Side-chain replacements in a minibinder against a DUF5082 protein

The site on this DUF5082 domain-containing protein from Bacilli posed a mixed chemical problem: a binder had to cover a largely hydrophobic stretch of helices and loop while accommodating the charged side chains along it. The starting design was a helical minibinder of 79 residues.

Target sequence: MTNEDVIKVIELQREHTRLLGQIEAYNKTLSKVEEARKLFNGLFDETEDKGVYAGITVVENKVINECQQAIKEINKISKEIDTLSGIESNETVTNLEEWKMLNR

Starting binder sequence: MSERRAEERAELIEFLEELIDLVVRFLSGEKPPRSEEERERFVDELIEALGPAELDDEAQRFYAALVALRRAVKRLRAR

Predicted complex (target, then binder):
């Protein structure tokens, strides 16, 4: 490995760690969503309750999509690190559910 | 008894504030607010300067979510 390759691997590992933290934080948010829905049980008038539930769902869907994008980026980074390090790997994680299983 | 309900309300407010922060990050894109003061200015400017009709479909949903979540927090804190 060249010195340039070593520096690149270190940078990729830092980004990989950042994305793992992002996914973990998002997973904590997703786990709280169901509790929040239970707590709203009639706290506001009809219109406000519907708006809040819709707002929570919009955020939930975006977070799921962001997690899926982060997992794709982690897979790309892992393959790039393996290539620079001379390691061959065919293991990939393609969705949020697989990620939760592997990173419990 | 009212202590338990106050704790549940506080937990809900905190979670809604977390969701508001996420919506602001999604709407701000490349340069999210770095402090709570900057976040509030960004939100105030967005609500006052731009209506949802000037945003694409996804941004319109985030704008509506922002308005609903902020209103919910205000209502919970007033109770």
């Amino acid at each position: 490995m060249t010195n340039e390759d070593v520096i690149k691997v270190i940078e990729l590992q830092r980004e990989h760690t950042r994305l793992l933290g992002q996914i973990e934080a998002y997973n904590k948010t997703l786990s709280k969503v169901e509790e929040a829905r239970k707590l709203f049980n009639g706290l506001f008038d009809e219109t406000e309750d519907k708006g809040v539930y819709a707002g929570i769902t919009v955020v939930e869907n975006k977070v799921i999509n962001e997690c899926q994008q982060a997992i794709k980026e982690i897979n790309k980074i892992s393959k790039e690190i393996d290539t620079l390090s001379g390691i061959e790997s065919n293991e990939t994680v393609t969705n949020l559910e697989e990620w939760k299983m592997l990173n419990r | 008894m009212s202590e338990r309900r106050a704790e549940e309300r506080a937990e809900l407010i905190e979670f809604l504030e977390e969701l508001i922060d996420l919506v602001v990050r999604f709407l701000s894109g490349e340069k999210p607010p770095r402090s709570e003061e900057e976040r509030e200015r960004f939100v105030d400017e967005l609500i006052e300067a731009l209506g949802p009709a000037e945003l694409d479909d996804e941004a319109q949903r985030f704008y509506a979510a922002l308005v609903a979540l902020r209103r919910a927090v205000k209502r919970l804190r007033a109770r």

All structures and outcomes here came from computation, and no affinity was measured. Each mutant was made from, and compared with, the best design so far, called the parent. Replacements always refer to binder residues.

In the presence of Phe15Tyr, Leu19Ala, Glu58Trp and Ala65Glu, predicted binding was greatly diminished, and no reliable complex emerged. In the parent, Phe15 lay against target Lys32, Val33 and Ala36, Leu19 against target Ile56 and Val59, and Ala65 against target Gly55 and Val58, while Glu58 formed a salt bridge with target Lys62. Lost hydrophobic contact, a lost ion pair or a buried carboxylate could each have contributed.

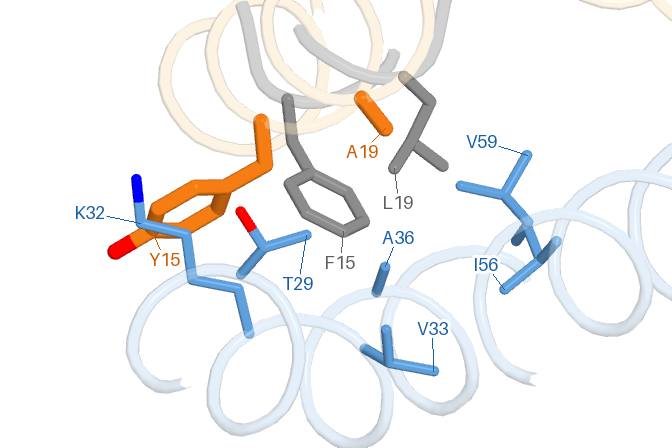
Phe15Tyr and Leu19Ala laid onto the parent's pose near target Lys32, Val33, Ala36, Ile56 and Val59, with old side chains gray, new ones orange and target residues blue. In every panel, a dashed line is a polar contact in that particular model; some don't hold up in repeat predictions, and the text doesn't count them.

The binder with Leu16Tyr was predicted to bind less avidly than the parent. The tyrosine kept leucine's contact with target Phe40 and also reached target Val52, but its hydroxyl may have been poorly suited to these nonpolar neighbors.

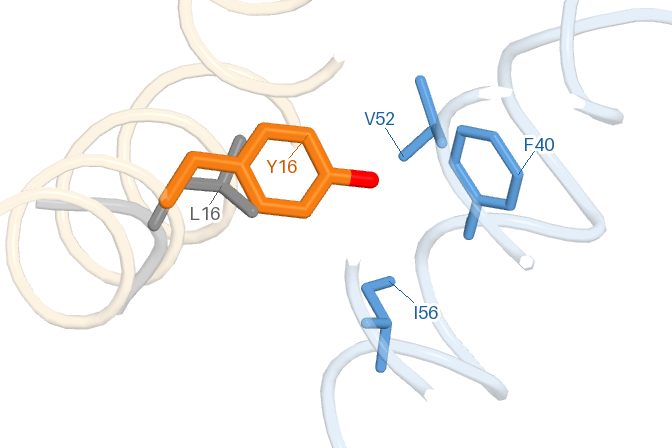
Leu16Tyr with target Phe40, Val52 and Ile56.

As for Phe26Arg with Glu58Trp, the binder ended up binding far worse in the model, with no dependable pose. Both original residues had engaged target Lys62, so the pair removed an aromatic contact and a salt bridge while potentially bringing like charges together.

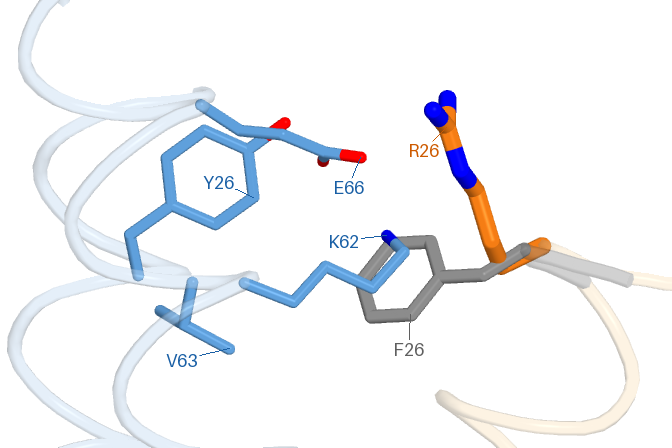
Phe26Arg with target Tyr26, Lys62, Val63 and Glu66.

In this model, Leu16Val with Glu58Ala left the binder much worse at binding, and its placement was uncertain. Valine might have fallen short of target Phe40, and alanine could not pair with target Lys62.

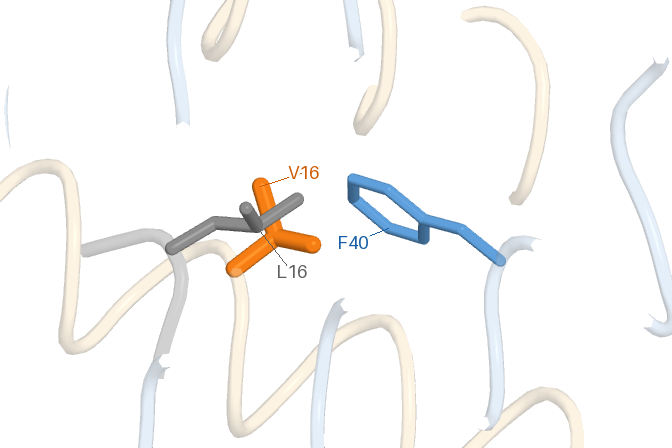
Leu16Val with target Phe40.

With Leu19Ile, predicted binding was diminished. The residue retained target Val59 but lost target Ile56, and binder Leu16 lost target Phe40, although binder Glu11 gained target Leu39. Moving the side-chain branch toward the backbone apparently loosened the packing in this parent.

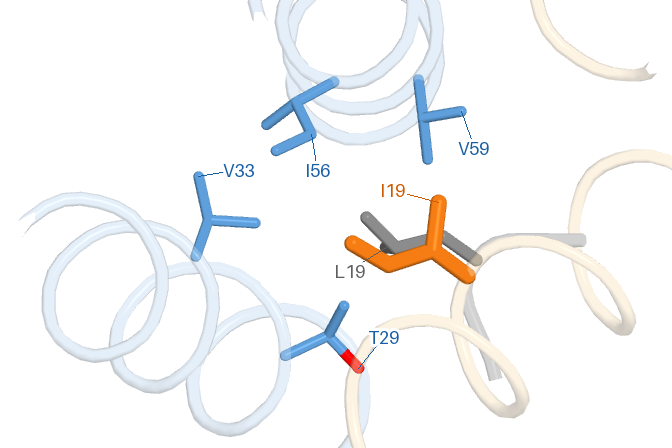
Leu19Ile with target Thr29, Val33, Ile56 and Val59.

The mutant carrying Glu8Ser, Leu16Pro, Phe62Leu and Ala72Ser was expected to bind far less avidly and could not be placed with confidence. The original residues had touched target Leu39, Phe40, Val58, Lys62 and Phe44. Proline, which lacks the amide hydrogen a helix needs, was a plausible cause, though it was not tested separately here.

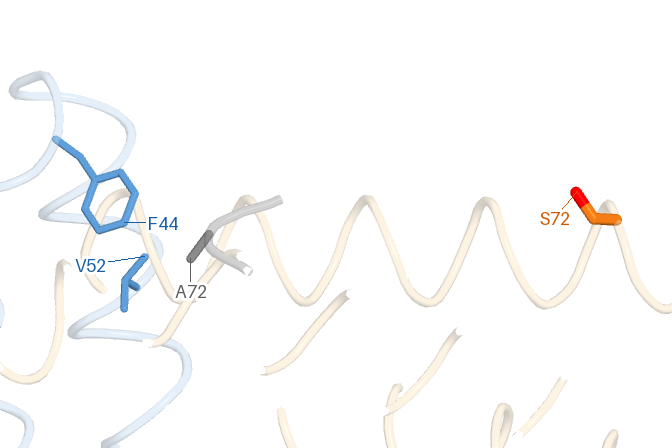
Ala72Ser laid onto the parent's pose near target Phe44 and Val52.

With Leu12Pro alone, the binder ended up far worse in predicted binding, without a credible complex. Leu12 had nestled among target Ala36, Leu39 and Phe40. Proline probably both vacated this patch and distorted the first helix.

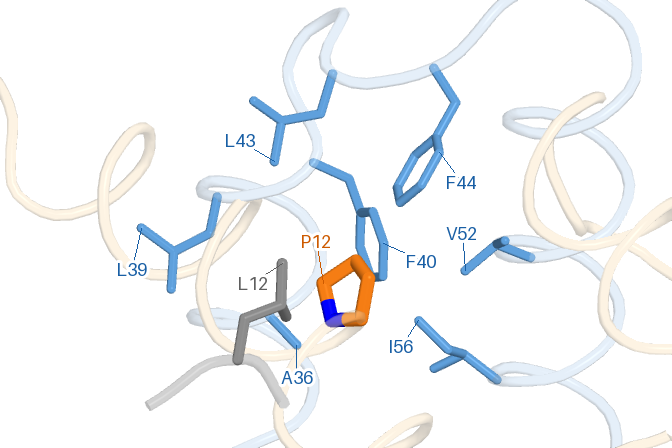
Leu12Pro laid onto the parent's pose near target Ala36, Leu39, Phe40 and Phe44.

In the model, Leu12Glu with Arg71Leu left the binder much worse at binding, again with no settled pose. Arg71 had only grazed target Glu48, so the likelier cause was a charge introduced into the hydrophobic patch that Leu12 had filled.

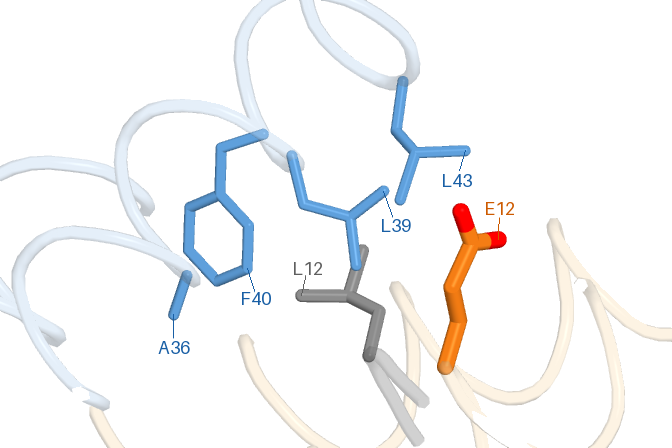
Leu12Glu with target Ala36, Leu39, Phe40 and Leu43.

In the presence of Leu22Met, computed binding was diminished. Methionine kept the contact with target Val59 and added target Thr29, while binder Leu12 lost target Ala36. The longer chain may have shifted the helix unfavorably.

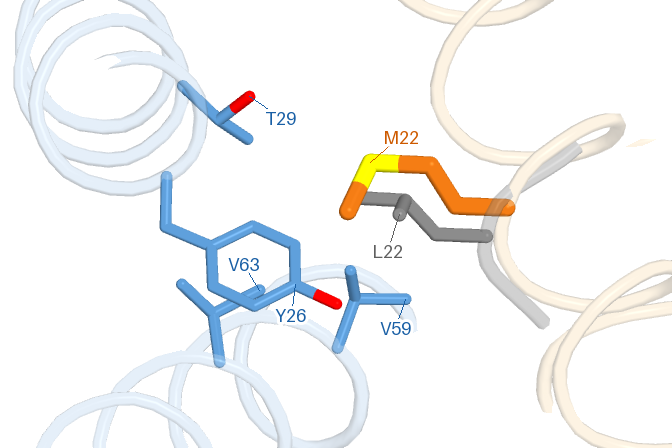
Leu22Met with target Tyr26, Thr29, Val59 and Val63.

The binder with Glu18Asp, Leu19Ile, Glu40Asp and Phe62Leu was predicted to bind more avidly, and it became the parent. Asp18 kept the salt bridge to target Lys32 and also lay against that side chain. Ile19 exchanged target Ile56 for Val33 while retaining Val59, Leu62 preserved contacts with target Val58 and Lys62, and binder position 40 stayed off the interface. Binder Val23 and Phe26 gained target Val59 and Val63, respectively, as binder Leu16 and Leu22 lost contacts. Because Leu19Ile alone had been unfavorable, the gain presumably depended on its companions.

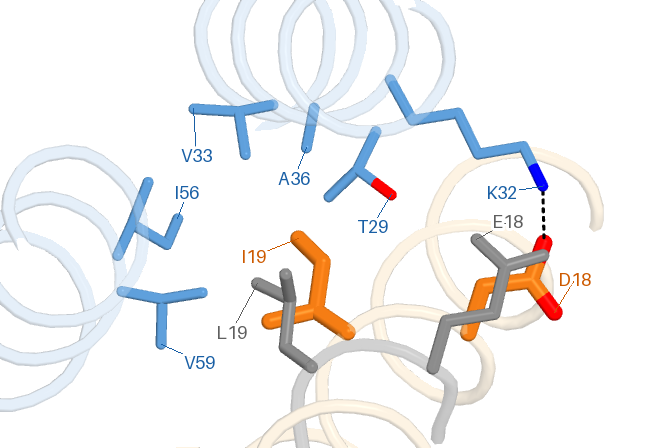
Leu19Ile and Glu18Asp with target Lys32, Val33, Ile56 and Val59.

As for Val23Ile, Glu58Arg, Arg75Gln and Leu76Tyr, modelled binding ended up far worse, and no trustworthy pose remained. The replacements removed salt bridges to target Lys62 and Glu48 and enlarged the side chains facing target Val59 and Phe44. Arg58 might also have repelled the lysine.

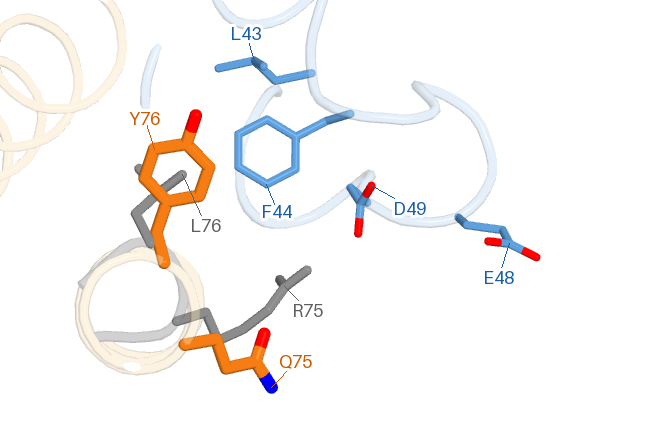
Leu76Tyr and Arg75Gln with target Leu43, Phe44, Glu48 and Asp49.

In this model, Glu58Tyr left the binder worse at binding. Tyrosine still rested against target Lys62 but could not form the salt bridge. This single replacement suggested that the charge mattered beyond simple contact.

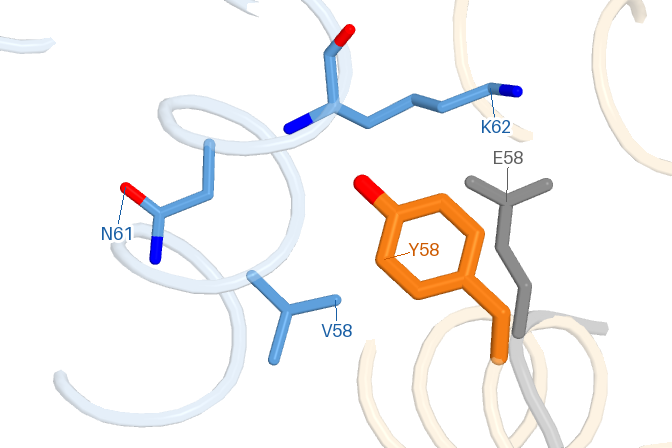
Glu58Tyr with target Val58, Asn61 and Lys62.

With Phe15Leu, predicted binding was enhanced, and the replacement was carried forward. Leucine retained target Lys32, Glu35 and Ala36 but gave up Leu39, and binder Glu11 came close to the like-charged target Glu35. These contacts did not explain the gain, although the smaller side chain may have fitted more easily.

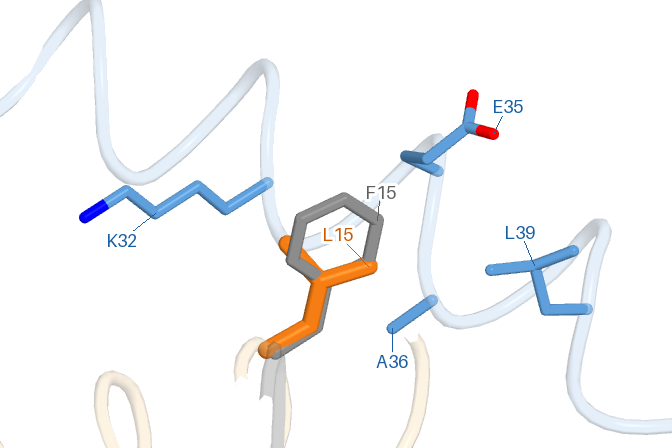
Phe15Leu with target Lys32, Glu35, Ala36 and Leu39.

The mutant with Glu8Ser, Leu16Phe, Leu69Val and Arg75Lys was expected to bind about as avidly as the parent, which was retained. Phe16 engaged target Ala36, Phe40, Val52 and Ile56, where leucine had made only marginal contact, and Ser8 touched target Leu43 instead of Leu39. Val69 and Lys75 lacked their predecessors' faint contacts, and binder Val23 lost target Val59. Gains and losses may have cancelled.

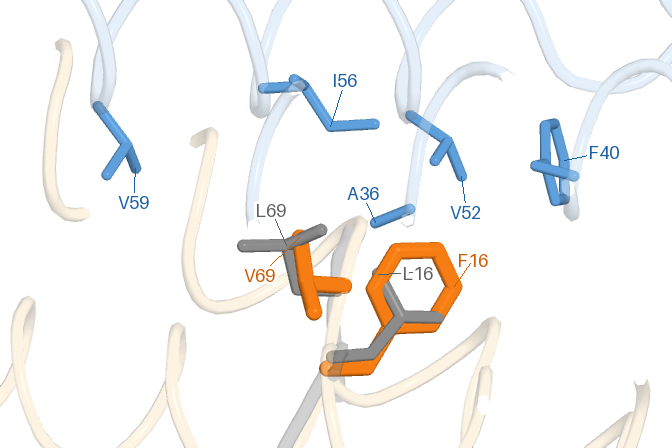
Leu16Phe and Leu69Val with target Ala36, Phe40, Val52, Ile56 and Val59.

As for Glu8Asn, Glu11Arg and Leu22Ala, the binder ended up binding better in the model, and all three were kept. Arg11 turned the like-charge encounter with target Glu35 into a salt bridge, an attractive but unisolated explanation. Asn8 still touched target Leu39, whereas Ala22 largely surrendered leucine's contacts with target Tyr26 and Thr29.

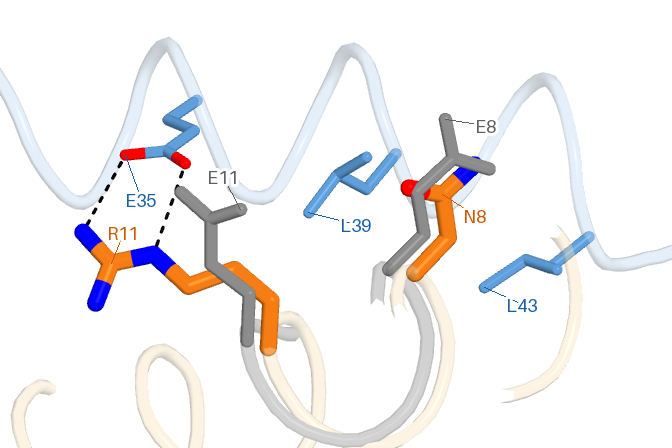
Glu11Arg and Glu8Asn with target Glu35, Leu39 and Leu43.

In this model, Ser28Thr with Arg79Gln left the binder better at binding, and this mutant became the parent. Position 28 had no persistent target contact, and position 79 merely traded a glancing contact with target Glu48 for one with Leu43. Elsewhere, binder Leu12 and Ala72 gained target Phe44 and binder Ile19 gained target Ile56, while Arg11 lay less closely against target Glu35. Any benefit was therefore probably indirect.

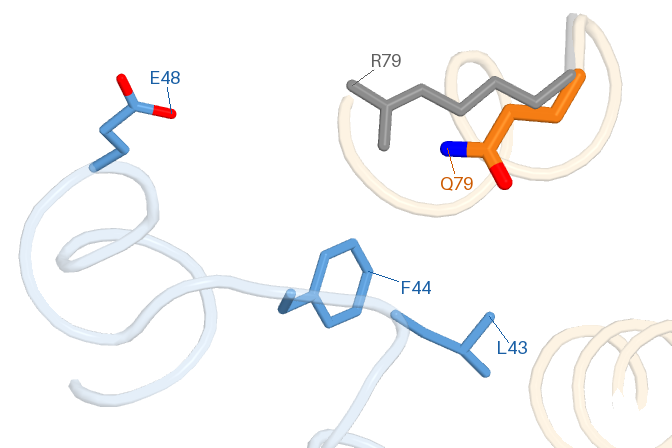
Arg79Gln with target Leu43, Phe44 and Glu48.

In the presence of Leu12Tyr, Glu58Tyr and Ala72Tyr, predicted binding was greatly diminished. Tyr12 kept most of leucine's contacts but lost target Leu43. Tyr58 exchanged the salt bridge for a hydrogen bond to the backbone of target Lys62, and Tyr72 touched target Asp49 instead of Phe44. Binder Arg5 and Ile19 also lost contacts, suggesting that the bulky rings disturbed the fit.

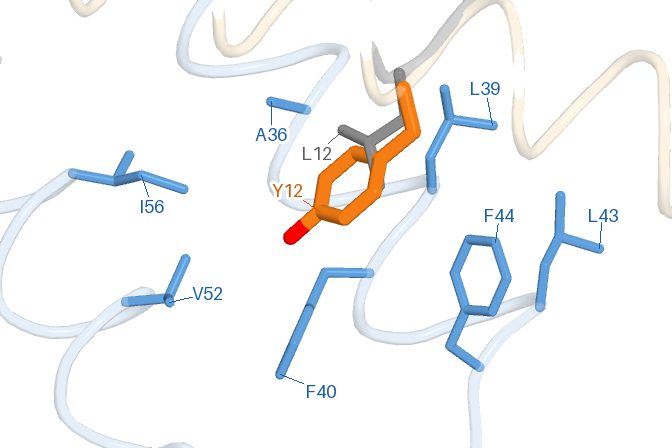
Leu12Tyr with target Ala36, Leu39, Phe40, Leu43 and Phe44.

The binder with Arg5Glu, Arg9Glu, Asp18Glu and Arg61Gly was predicted to bind less avidly. The glutamates at positions 5 and 9 lost the arginines' contacts with target Leu43, along with Arg5's hydrogen bond to the backbone of target Gly42. Gly61 scarcely reached target Val58, and binder Leu12 and Ile19 lost hydrophobic contacts. Glu18 preserved the salt bridge to target Lys32, so the other replacements seemed likelier causes, outweighing new contacts made by binder Leu62 and Arg75.

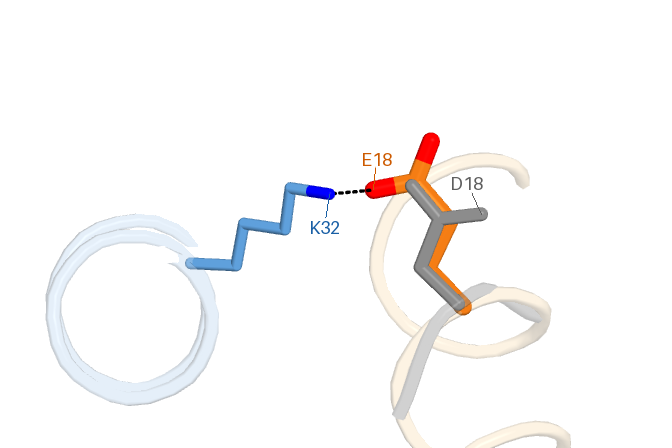
Asp18Glu with target Lys32.

The best design overall carried Glu8Asn, Glu11Arg, Phe15Leu, Glu18Asp, Leu19Ile, Leu22Ala, Ser28Thr, Glu40Asp, Phe62Leu and Arg79Gln. It was predicted to bind far better than the starting design, with a confidently modelled interface.

Final binder sequence: MSERRAENRARLIELLEDIIDAVVRFLTGEKPPRSEEERDRFVDELIEALGPAELDDEAQRLYAALVALRRAVKRLRAQ

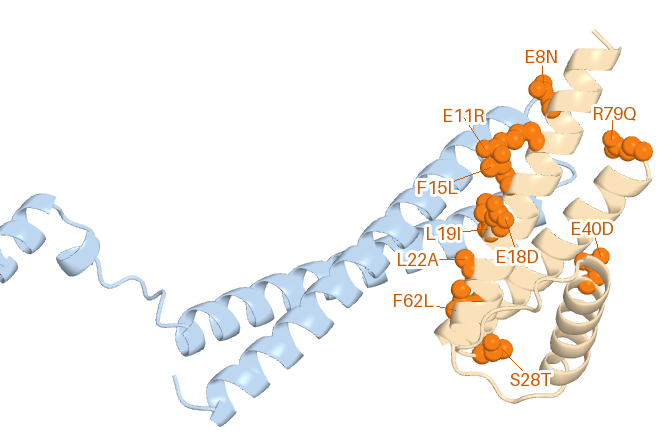
The final complex, with the target pale blue, the binder pale orange and side chains that differ from the start as orange spheres.

The predictions favored an aliphatic strip on the binder's first helix: Leu12 in the patch formed by target Ala36, Leu39, Phe40, Leu43 and Phe44, leucine rather than phenylalanine at position 15, and Ile19 and Val23 over target Val59. Binder Phe26 covered target Tyr26, Lys62, Val63 and Glu66. On the third helix, small Ala65, Ala68 and Ala72 lay close to the target, and Leu76 met target Phe44, although these were never varied singly.

Around this core, the predictions favored complementary charges, most clearly binder Glu58 against target Lys62. The best design also paired an acid at position 18 with target Lys32, Arg11 with target Glu35 and Arg75 with target Asp49, and kept Arg5 and Arg9 beside the target loop. The models disfavored proline in the first helix, loss of the acid at position 58, tyrosine at 16, methionine at 22 and, in combination with other replacements, charge or extra bulk at 12. Additional contacts alone did not reliably improve predicted binding.